Side-chain swaps in a nanobody against ribosomal protein bL9

The site on large ribosomal subunit protein bL9 sets a strand edge beside a helix, so a binder must satisfy exposed backbone groups while fitting its side chains to a mix of charged and nonpolar residues. All structures and binding effects described here come from computational prediction, and none has been measured.

Target sequence: MDVILLERINKLGQMGETVKVRDGYARNFLLPQGKALRANAANKTRFETERATLEARNLERKSEAQTVAEALAGKSFIVVRSAGETGQLYGSVAARDVVEILGAEGFNIGRNQVELNTPIKTIGLHNVTLHLHAEVELQVELNVARSAEEAERQSKGESLTSADAIYGVDEDALRPEDFFDPEADGNEDDE

Starting nanobody: QVQLVESGGGLVQAGGSLRLSCGASGTDFIIIAMGWYRQASGKQRELVASITSDGSTKYADSVKGRFTISRDNAKNTVYLQMNSLKPEDTAVYYCKADFRLRRVEIFYWGQGTQVTVSS

Backbone model:
Amino acid sequence: MDVILLERINKLGQMGETVKVRDGYARNFLLPQGKALRANAANKTRFETERATLEARNLERKSEAQTVAEALAGKSFIVVRSAGETGQLYGSVAARDVVEILGAEGFNIGRNQVELNTPIKTIGLHNVTLHLHAEVELQVELNVARSAEEAERQSKGESLTSADAIYGVDEDALRPEDFFDPEADGNEDDE
Amino acid sequence: QVQLVESGGGLVQAGGSLRLSCGASGTDFIIIAMGWYRQASGKQRELVASITSDGSTKYADSVKGRFTISRDNAKNTVYLQMNSLKPEDTAVYYCKADFRLRRVEIFYWGQGTQVTVSS
């Protein structure tokens, strides 16, 4: 079935584009939800007369997504899971778990908005990408730990896996330029 | 409201050149990186080129030596000079800007500009 998109849909097309989709997808999702129109001359004309309104709605949705992104950026997400001594989870953290964690904080994010190609299988700080709008994405940080106390230590930059402890420490605090070591005597870094 | 506006797309014959530009507006946020991605019909969006605020660049192997990314930090604008264009460069080209807010990154995308390379 050919349809005219009323909004940009990732992997499908842009607003105003005519695309061919499976009949079931159009009849059960795109058309009932007002995301597309059947492709014919009357509907192409209808789209053009409604274009300014549809563009304004897209800008409104983008603005709402930006507000949600800013609210999420101020939040910390702690996930307590059972793990072994090396930090390997006995289970995993999947996209559905991310939806539940965000929902508990009041954010209504759909599973299709969570980009997590491989489930999280270790403790530590993990980045997950959220697709809040076609034009707005956000990386959120999940703090996966064996306990709330371990999560607090991880947020302060403490490595809690044997591999991390052996291979050194990522910068966990502010950028190092803010506390540049003045011990470099005479030259920038020579003592 | 953050907005990215692409320009410079169009139809060009193989071997020709185009220059894309993308301006970022509506933000006091620090833009840590800007770049270009493309999506050919039926394919996934792929990185073409990116540039950080300090001038470091990255290119896809398929465009190295033909495309040049540059950035005007004062105008929050990124450019993509595309030379020796091939039909396989045909795609919608999207501008992306990476913003830092506190300790997280927010990514903004433009609406895209069509580039069509005819043989």

Residues are numbered sequentially along each chain, not by an antibody scheme. In the starting model, the binder's third complementarity-determining region (CDR3) and the adjoining framework run along the strand edge, where binder Glu105, Phe107 and Trp109 pair backbone to backbone with target Gln139, Glu137 and Glu135, respectively. Each variant is made from the best design so far, called the parent, and compared with it.

L101N puts a polar amide in place of a CDR3 leucine that rests on Ala73 of the target helix. The binder with this swap is predicted to underperform the parent by a wide margin. It has no reliable modelled position, but a likely cost is that asparagine must shed water to cover a methyl group that offers no hydrogen bond in return.

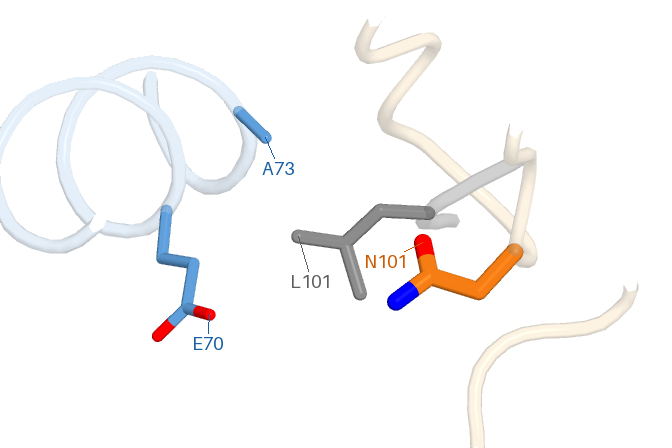
L101N is laid onto the parent's pose near target Glu70 and Ala73, with the old side chain gray, the new one orange and target residues blue. Here and below, any dashes link polar atoms that lie close in one sampled model; the discussion ignores those that don't recur across predictions.

R103N+F107L alters binder Arg103, which has no steady contact, and Phe107, which lies against target Glu137 and Gln139. Of the two designs, the better predicted binder is the parent. The variant's placement is uncertain, and the loss cannot be assigned to either swap.

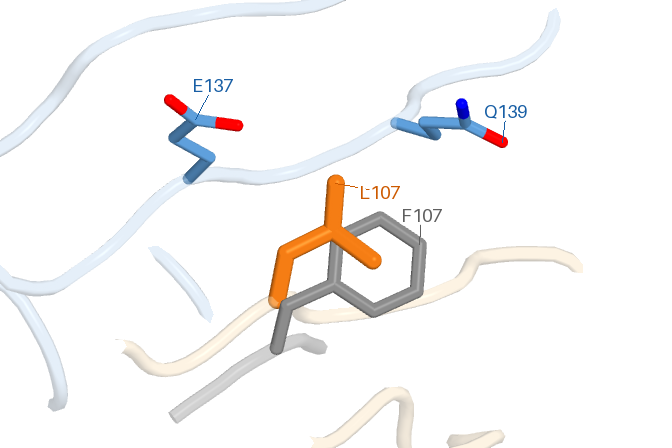
F107L is shown with target Glu137 and Gln139.

R103F replaces the same unengaged arginine with an aromatic ring. Predicted binding is roughly preserved, and the parent is retained. In a shifted pose, the ring meets target Gly74, Lys75 and Ser76, and binder Val104 reaches target Val140. These small or polar neighbours may give the ring too little nonpolar surface to yield a net gain.

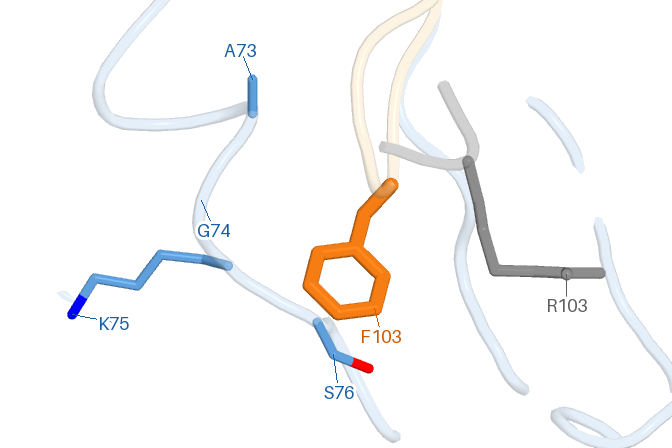
R103F is shown with target Ala73, Gly74, Lys75 and Ser76, with the parent laid onto the new pose.

Y108Q removes a CDR3 tyrosine that lies against both Gln66 in the target helix and Val136 in the strand. Carrying this swap, the modelled complex appears far less stable than the parent's. No dependable pose emerges. Glutamine can still form hydrogen bonds, so the missing feature is probably the broad ring that spans helix and strand.

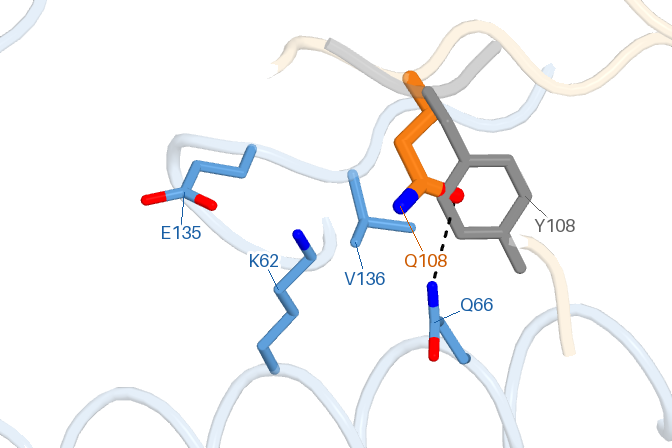
Y108Q is shown with target Lys62, Gln66, Glu135 and Val136.

E105M+F107D+Y108F changes the two binder residues paired with target Gln139 and Glu137, along with the tyrosine on target Gln66 and Val136. This binder is predicted to fall far short of the parent, and its contacts are unresolved. An aspartate beside target Glu137 could be repelled, although the methionine or the missing tyrosine hydroxyl may also contribute.

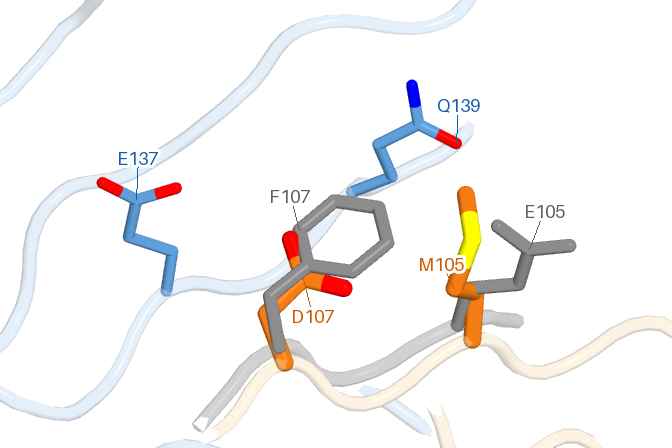
E105M and F107D are laid onto the parent's pose beside target Glu137 and Gln139.

T52S+R100K+F107I combines conservative swaps at binder Thr52 in CDR2 and Arg100 in CDR3, neither in steady contact, with replacement of the ring on target Glu137 and Gln139. Of the two designs, the variant is the better predicted binder, and it becomes the parent. The pose shifts, and binder Ile107 keeps the backbone bond and packing with target Glu137 but leaves Gln139. Binder Ser52 and Lys100 remain unengaged. Isoleucine's preference for extended backbones may help the pairing, but its effect is not isolated.

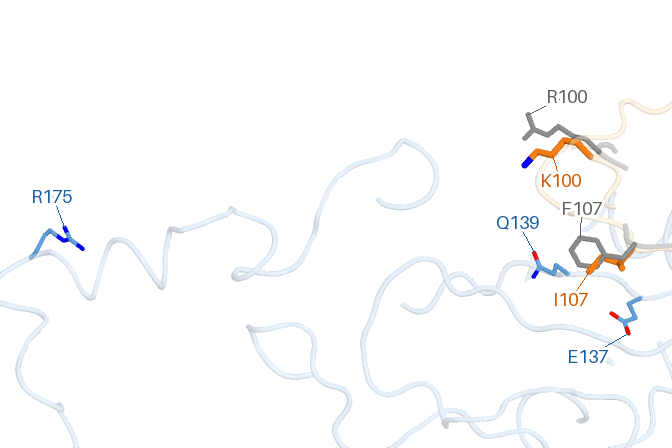
F107I and R100K are shown with target Glu137, Gln139 and Arg175.

I106T+I107L changes adjacent CDR3 isoleucines that contact target Leu138 and Glu137, respectively. Predicted binding is severely impaired, and the variant cannot be placed with confidence. Threonine would bring a hydroxyl to a nonpolar contact, while leucine favors a strand less than isoleucine does, so either swap could be responsible.

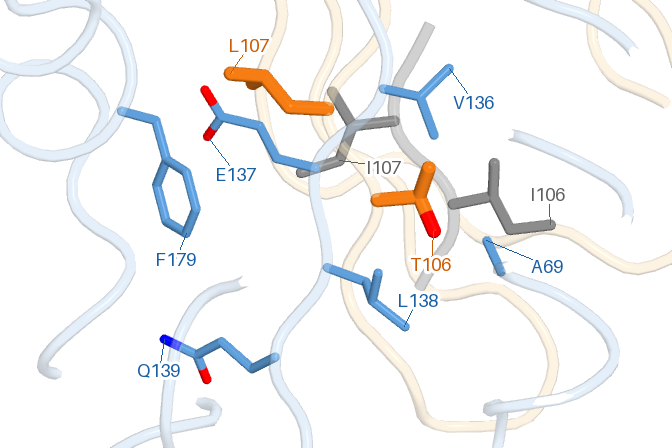
I106T+I107L is shown with target Ala69, Val136, Glu137, Leu138 and Gln139.

R102Y+R103G+Y108H affects binder Arg102, which grazes target Ala73 and Gly74, binder Arg103, which now forms a salt bridge with target Glu141, and the tyrosine on target Gln66 and Val136. With these swaps, the computed complex appears much less stable than the parent's. Its geometry is uncertain, leaving the lost charges, the flexible glycine and the smaller ring all as possible causes.

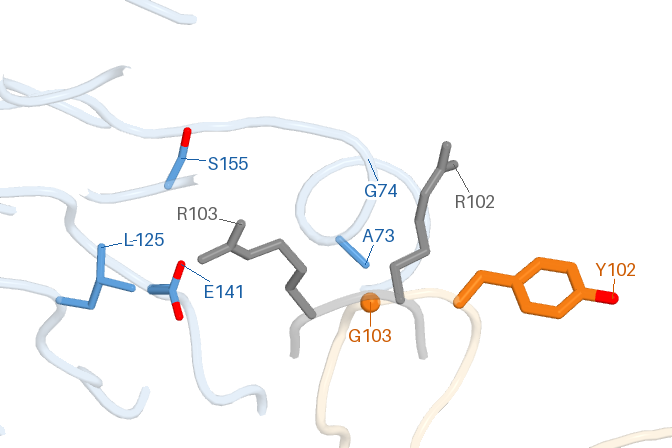
R102Y and R103G are laid onto the parent's pose near target Ala73, Gly74 and Glu141.

Y108H alone replaces the tyrosine on target Gln66 and Val136, with both arginines left intact. This binder is predicted to underperform the parent greatly, so the histidine is sufficient for a large loss. There is no trustworthy pose, but together with Y108Q the result suggests that a smaller, more polar side chain cannot replace the tyrosine's packing, even if it is aromatic.

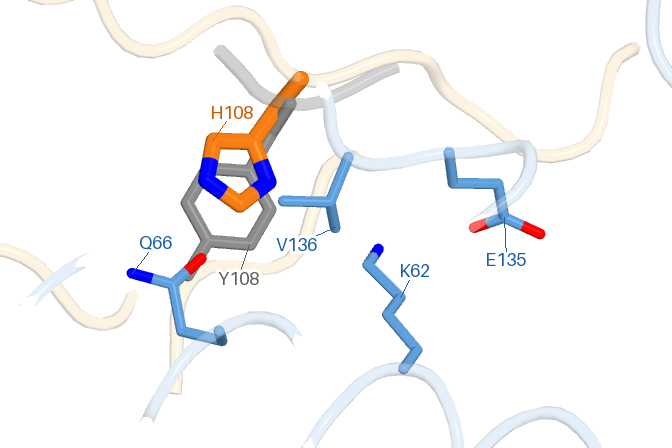
Y108H is shown with target Lys62, Gln66, Glu135 and Val136.

I107Y+Y108P exchanges the isoleucine paired with target Glu137 and, again, the tyrosine on target Gln66 and Val136. Between parent and variant, the prediction strongly favors the parent. The new contacts are undefined. Proline removes the aromatic ring and restricts the backbone, which plausibly disturbs the strand pairing, and the separate effect of binder Tyr107 is unknown.

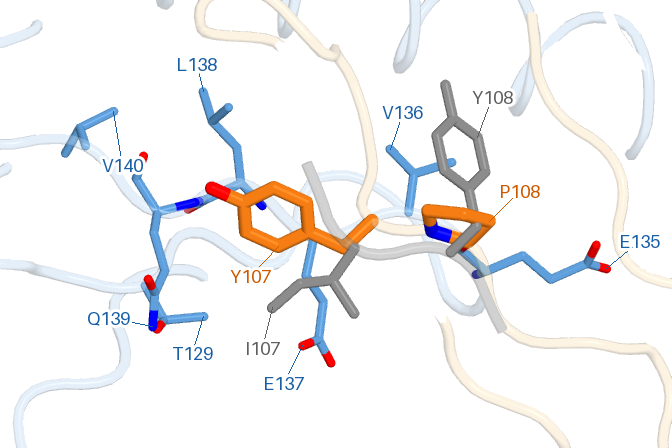
I107Y+Y108P is laid onto the parent's pose along target Glu135 through Val140.

F29Y adds a hydroxyl to a CDR1 phenylalanine that only brushes Glu70 of the target helix. Predicted binding is improved, and the swap is carried forward. Binder Tyr29 forms a hydrogen bond with that glutamate, probably giving the carboxylate a more suitable partner than a bare ring. Elsewhere, binder Glu105 and Ile106 gain packing against target Gln139 and Val136, respectively, while the salt bridge to target Glu141 is lost.

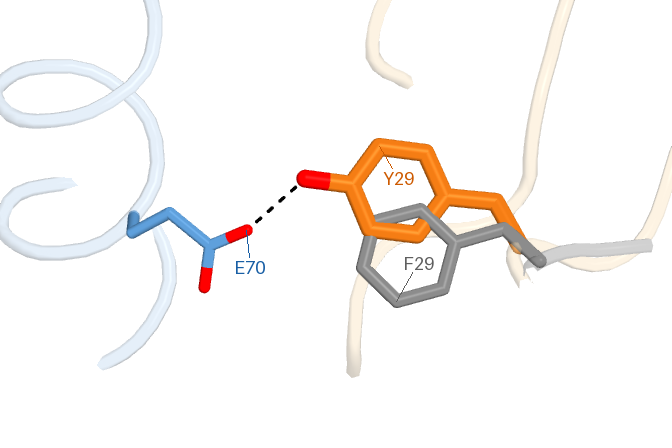
F29Y is shown with target Glu70, with the parent laid onto the new pose.

K96N+I107V replaces binder Lys96, which has no steady target contact at the base of CDR3, and shortens the isoleucine on target Glu137. Carrying both, the modelled complex appears far less stable than the parent's. Binder Asn96 stays unengaged, and Val107 keeps its backbone bond but loses its packing. Neighbouring binder residues gain contacts with target Ala69 and Leu138 and lose others with Lys62, Val136 and Gln139. Valine may be too short, or the lysine may support the loop's shape.

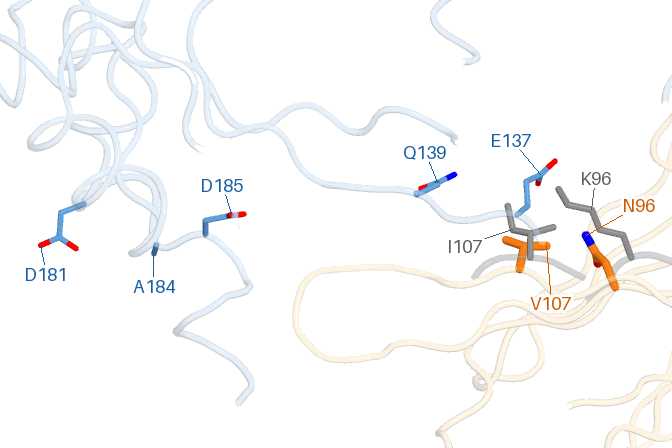
K96N+I107V is shown with target Glu137, Gln139, Asp181 and Asp185.

A33L enlarges a CDR1 alanine that makes no lasting contact with the target. The binder with this swap is predicted to underperform the parent. The leucine finds no steady partner either, yet the pose moves. Binder Ile106 and Tyr108 lose target Val136 and Lys62, respectively, while binder Arg45 gains a hydrogen bond to target Asn10 and binder Val104 meets target Leu138. The added bulk may act indirectly by displacing CDR3.

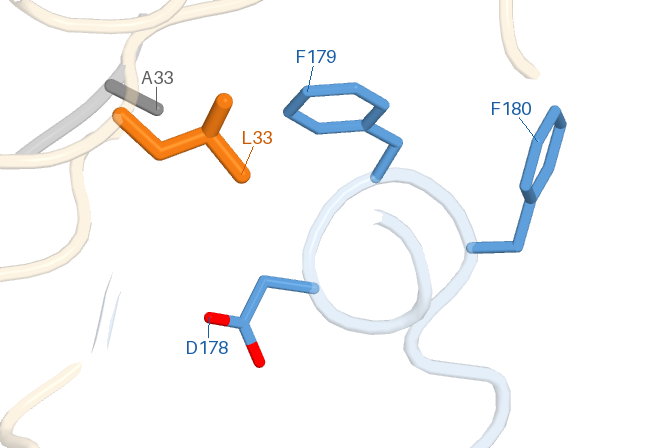
A33L is shown with target Asp178, Phe179 and Phe180.

Y29P+K58Y changes the tyrosine bonded to target Glu70 and an unengaged CDR2 lysine. Of the two designs, the parent is by far the better predicted binder. In an altered pose, binder Pro29 has no steady contact, binder Tyr58 touches target Phe180, and CDR3 gives up packing on target Lys62, Val136 and Gln139 while adding some on Leu138. The new contacts apparently fail to offset these losses and the missing hydrogen bond.

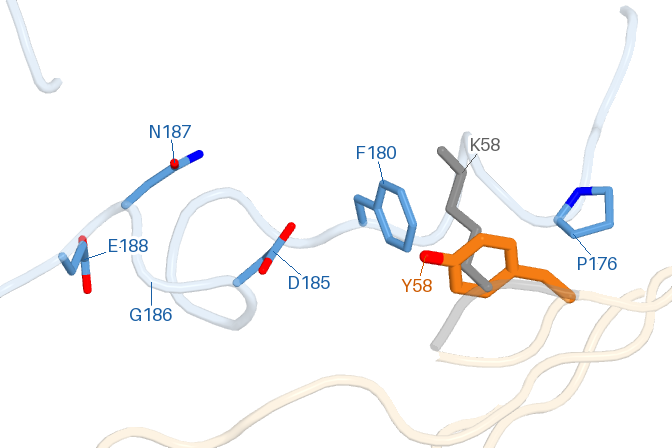
K58Y is shown with target Pro176, Phe180 and Asp185 through Glu188.

D98E+E105K lengthens a CDR3 aspartate with no steady contact and reverses the charge of the residue that pairs with and lies against target Gln139. Computed binding is improved, and this variant becomes the parent. Binder Lys105 keeps both interactions and adds a salt bridge to target Asp185, while binder Glu98 stays unengaged. Binder Leu101 gains target Ala69, and binder Val104 loses target Gln139. A positive charge plausibly suits the target's acidic tail, though the two swaps are not separated.

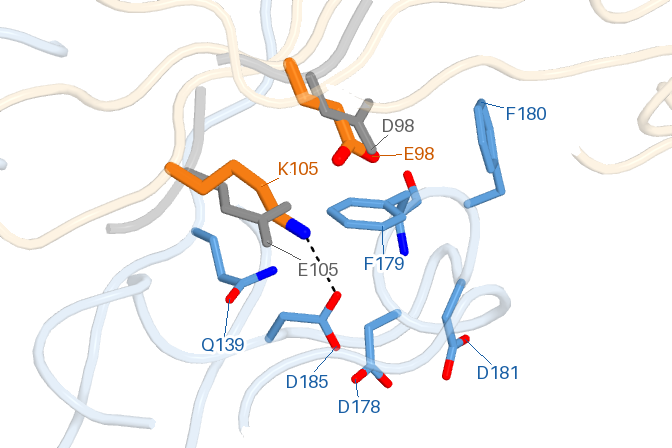
D98E+E105K is shown with target Gln139, Asp178, Asp181 and Asp185.

V104F enlarges a CDR3 valine that sits against target Ala73 and Leu138. Carrying this swap, the modelled complex appears more stable than the parent's, and the swap is kept. The ring retains both contacts and extends to target Leu72, Phe77, Gln139, Val140 and Glu141. It likely fills a largely nonpolar groove between helix and strand that valine only partly occupies.

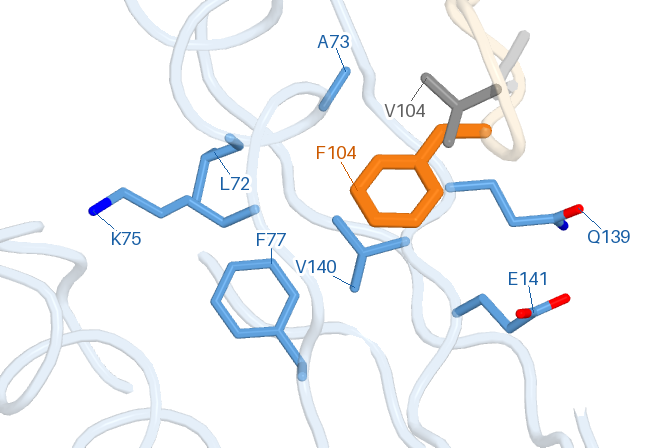
V104F is shown with target Leu72, Ala73, Phe77 and Gln139 through Glu141.

F104L+K105P replaces that ring between helix and strand, together with the lysine paired with target Gln139. This binder is predicted to perform far below the parent. The pose changes, with binder Leu104 moving to target Asn127 and Gln139, binder Pro105 meeting target Phe179, and binder Ile106 settling against the helix. Binder Tyr29 loses its hydrogen bond, and Leu101 loses part of its packing. Proline has no backbone NH to donate and leucine offers less surface, so both may loosen the fit.

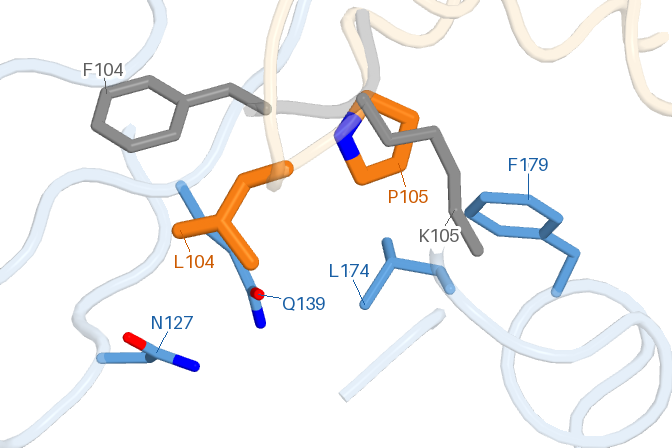
F104L+K105P is shown with target Asn127, Gln139, Leu174 and Phe179, with the parent laid onto the new pose.

The best design overall carries F29Y+T52S+D98E+R100K+V104F+E105K+F107I. It is predicted to bind far better than the starting nanobody, and its interface is modelled with confidence.

Final sequence: QVQLVESGGGLVQAGGSLRLSCGASGTDYIIIAMGWYRQASGKQRELVASISSDGSTKYADSVKGRFTISRDNAKNTVYLQMNSLKPEDTAVYYCKAEFKLRRFKIIYWGQGTQVTVSS

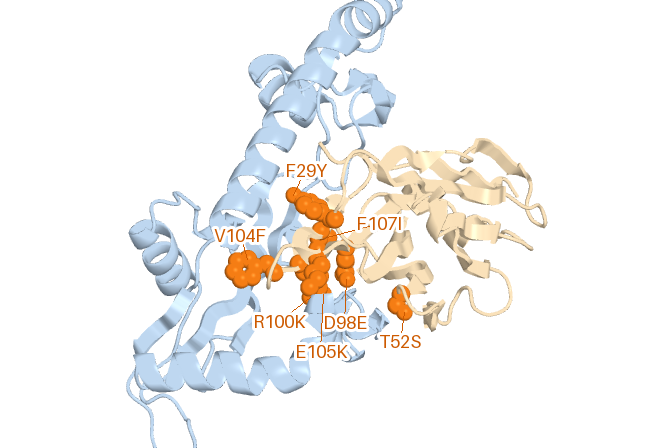
The final complex is shown with the target pale blue, the binder pale orange and the side chains that differ from the start as orange spheres.

The predictions favor a binder that continues the target's strand through backbone bonds at binder positions 105, 107 and 109 and packs nonpolar side chains against helix and strand. Single swaps support phenylalanine at 104 for the groove around target Leu72, Phe77 and Leu138, leucine at 101 over target Ala73, tyrosine at 108 between target Gln66 and Val136, and tyrosine at 29 as a hydrogen-bond partner for target Glu70. Isoleucines at binder positions 106 and 107 and lysine at 105 are supported only by combined swaps, and the lysine's salt bridge does not persist in the final model.

The predictions disfavor smaller polar residues at binder positions 101 and 108, leucine's bulk at 33 and, less directly, proline within the paired stretch. Added contact alone is not enough: the predictions favor side chains that match the local chemistry while leaving the strand pairing intact.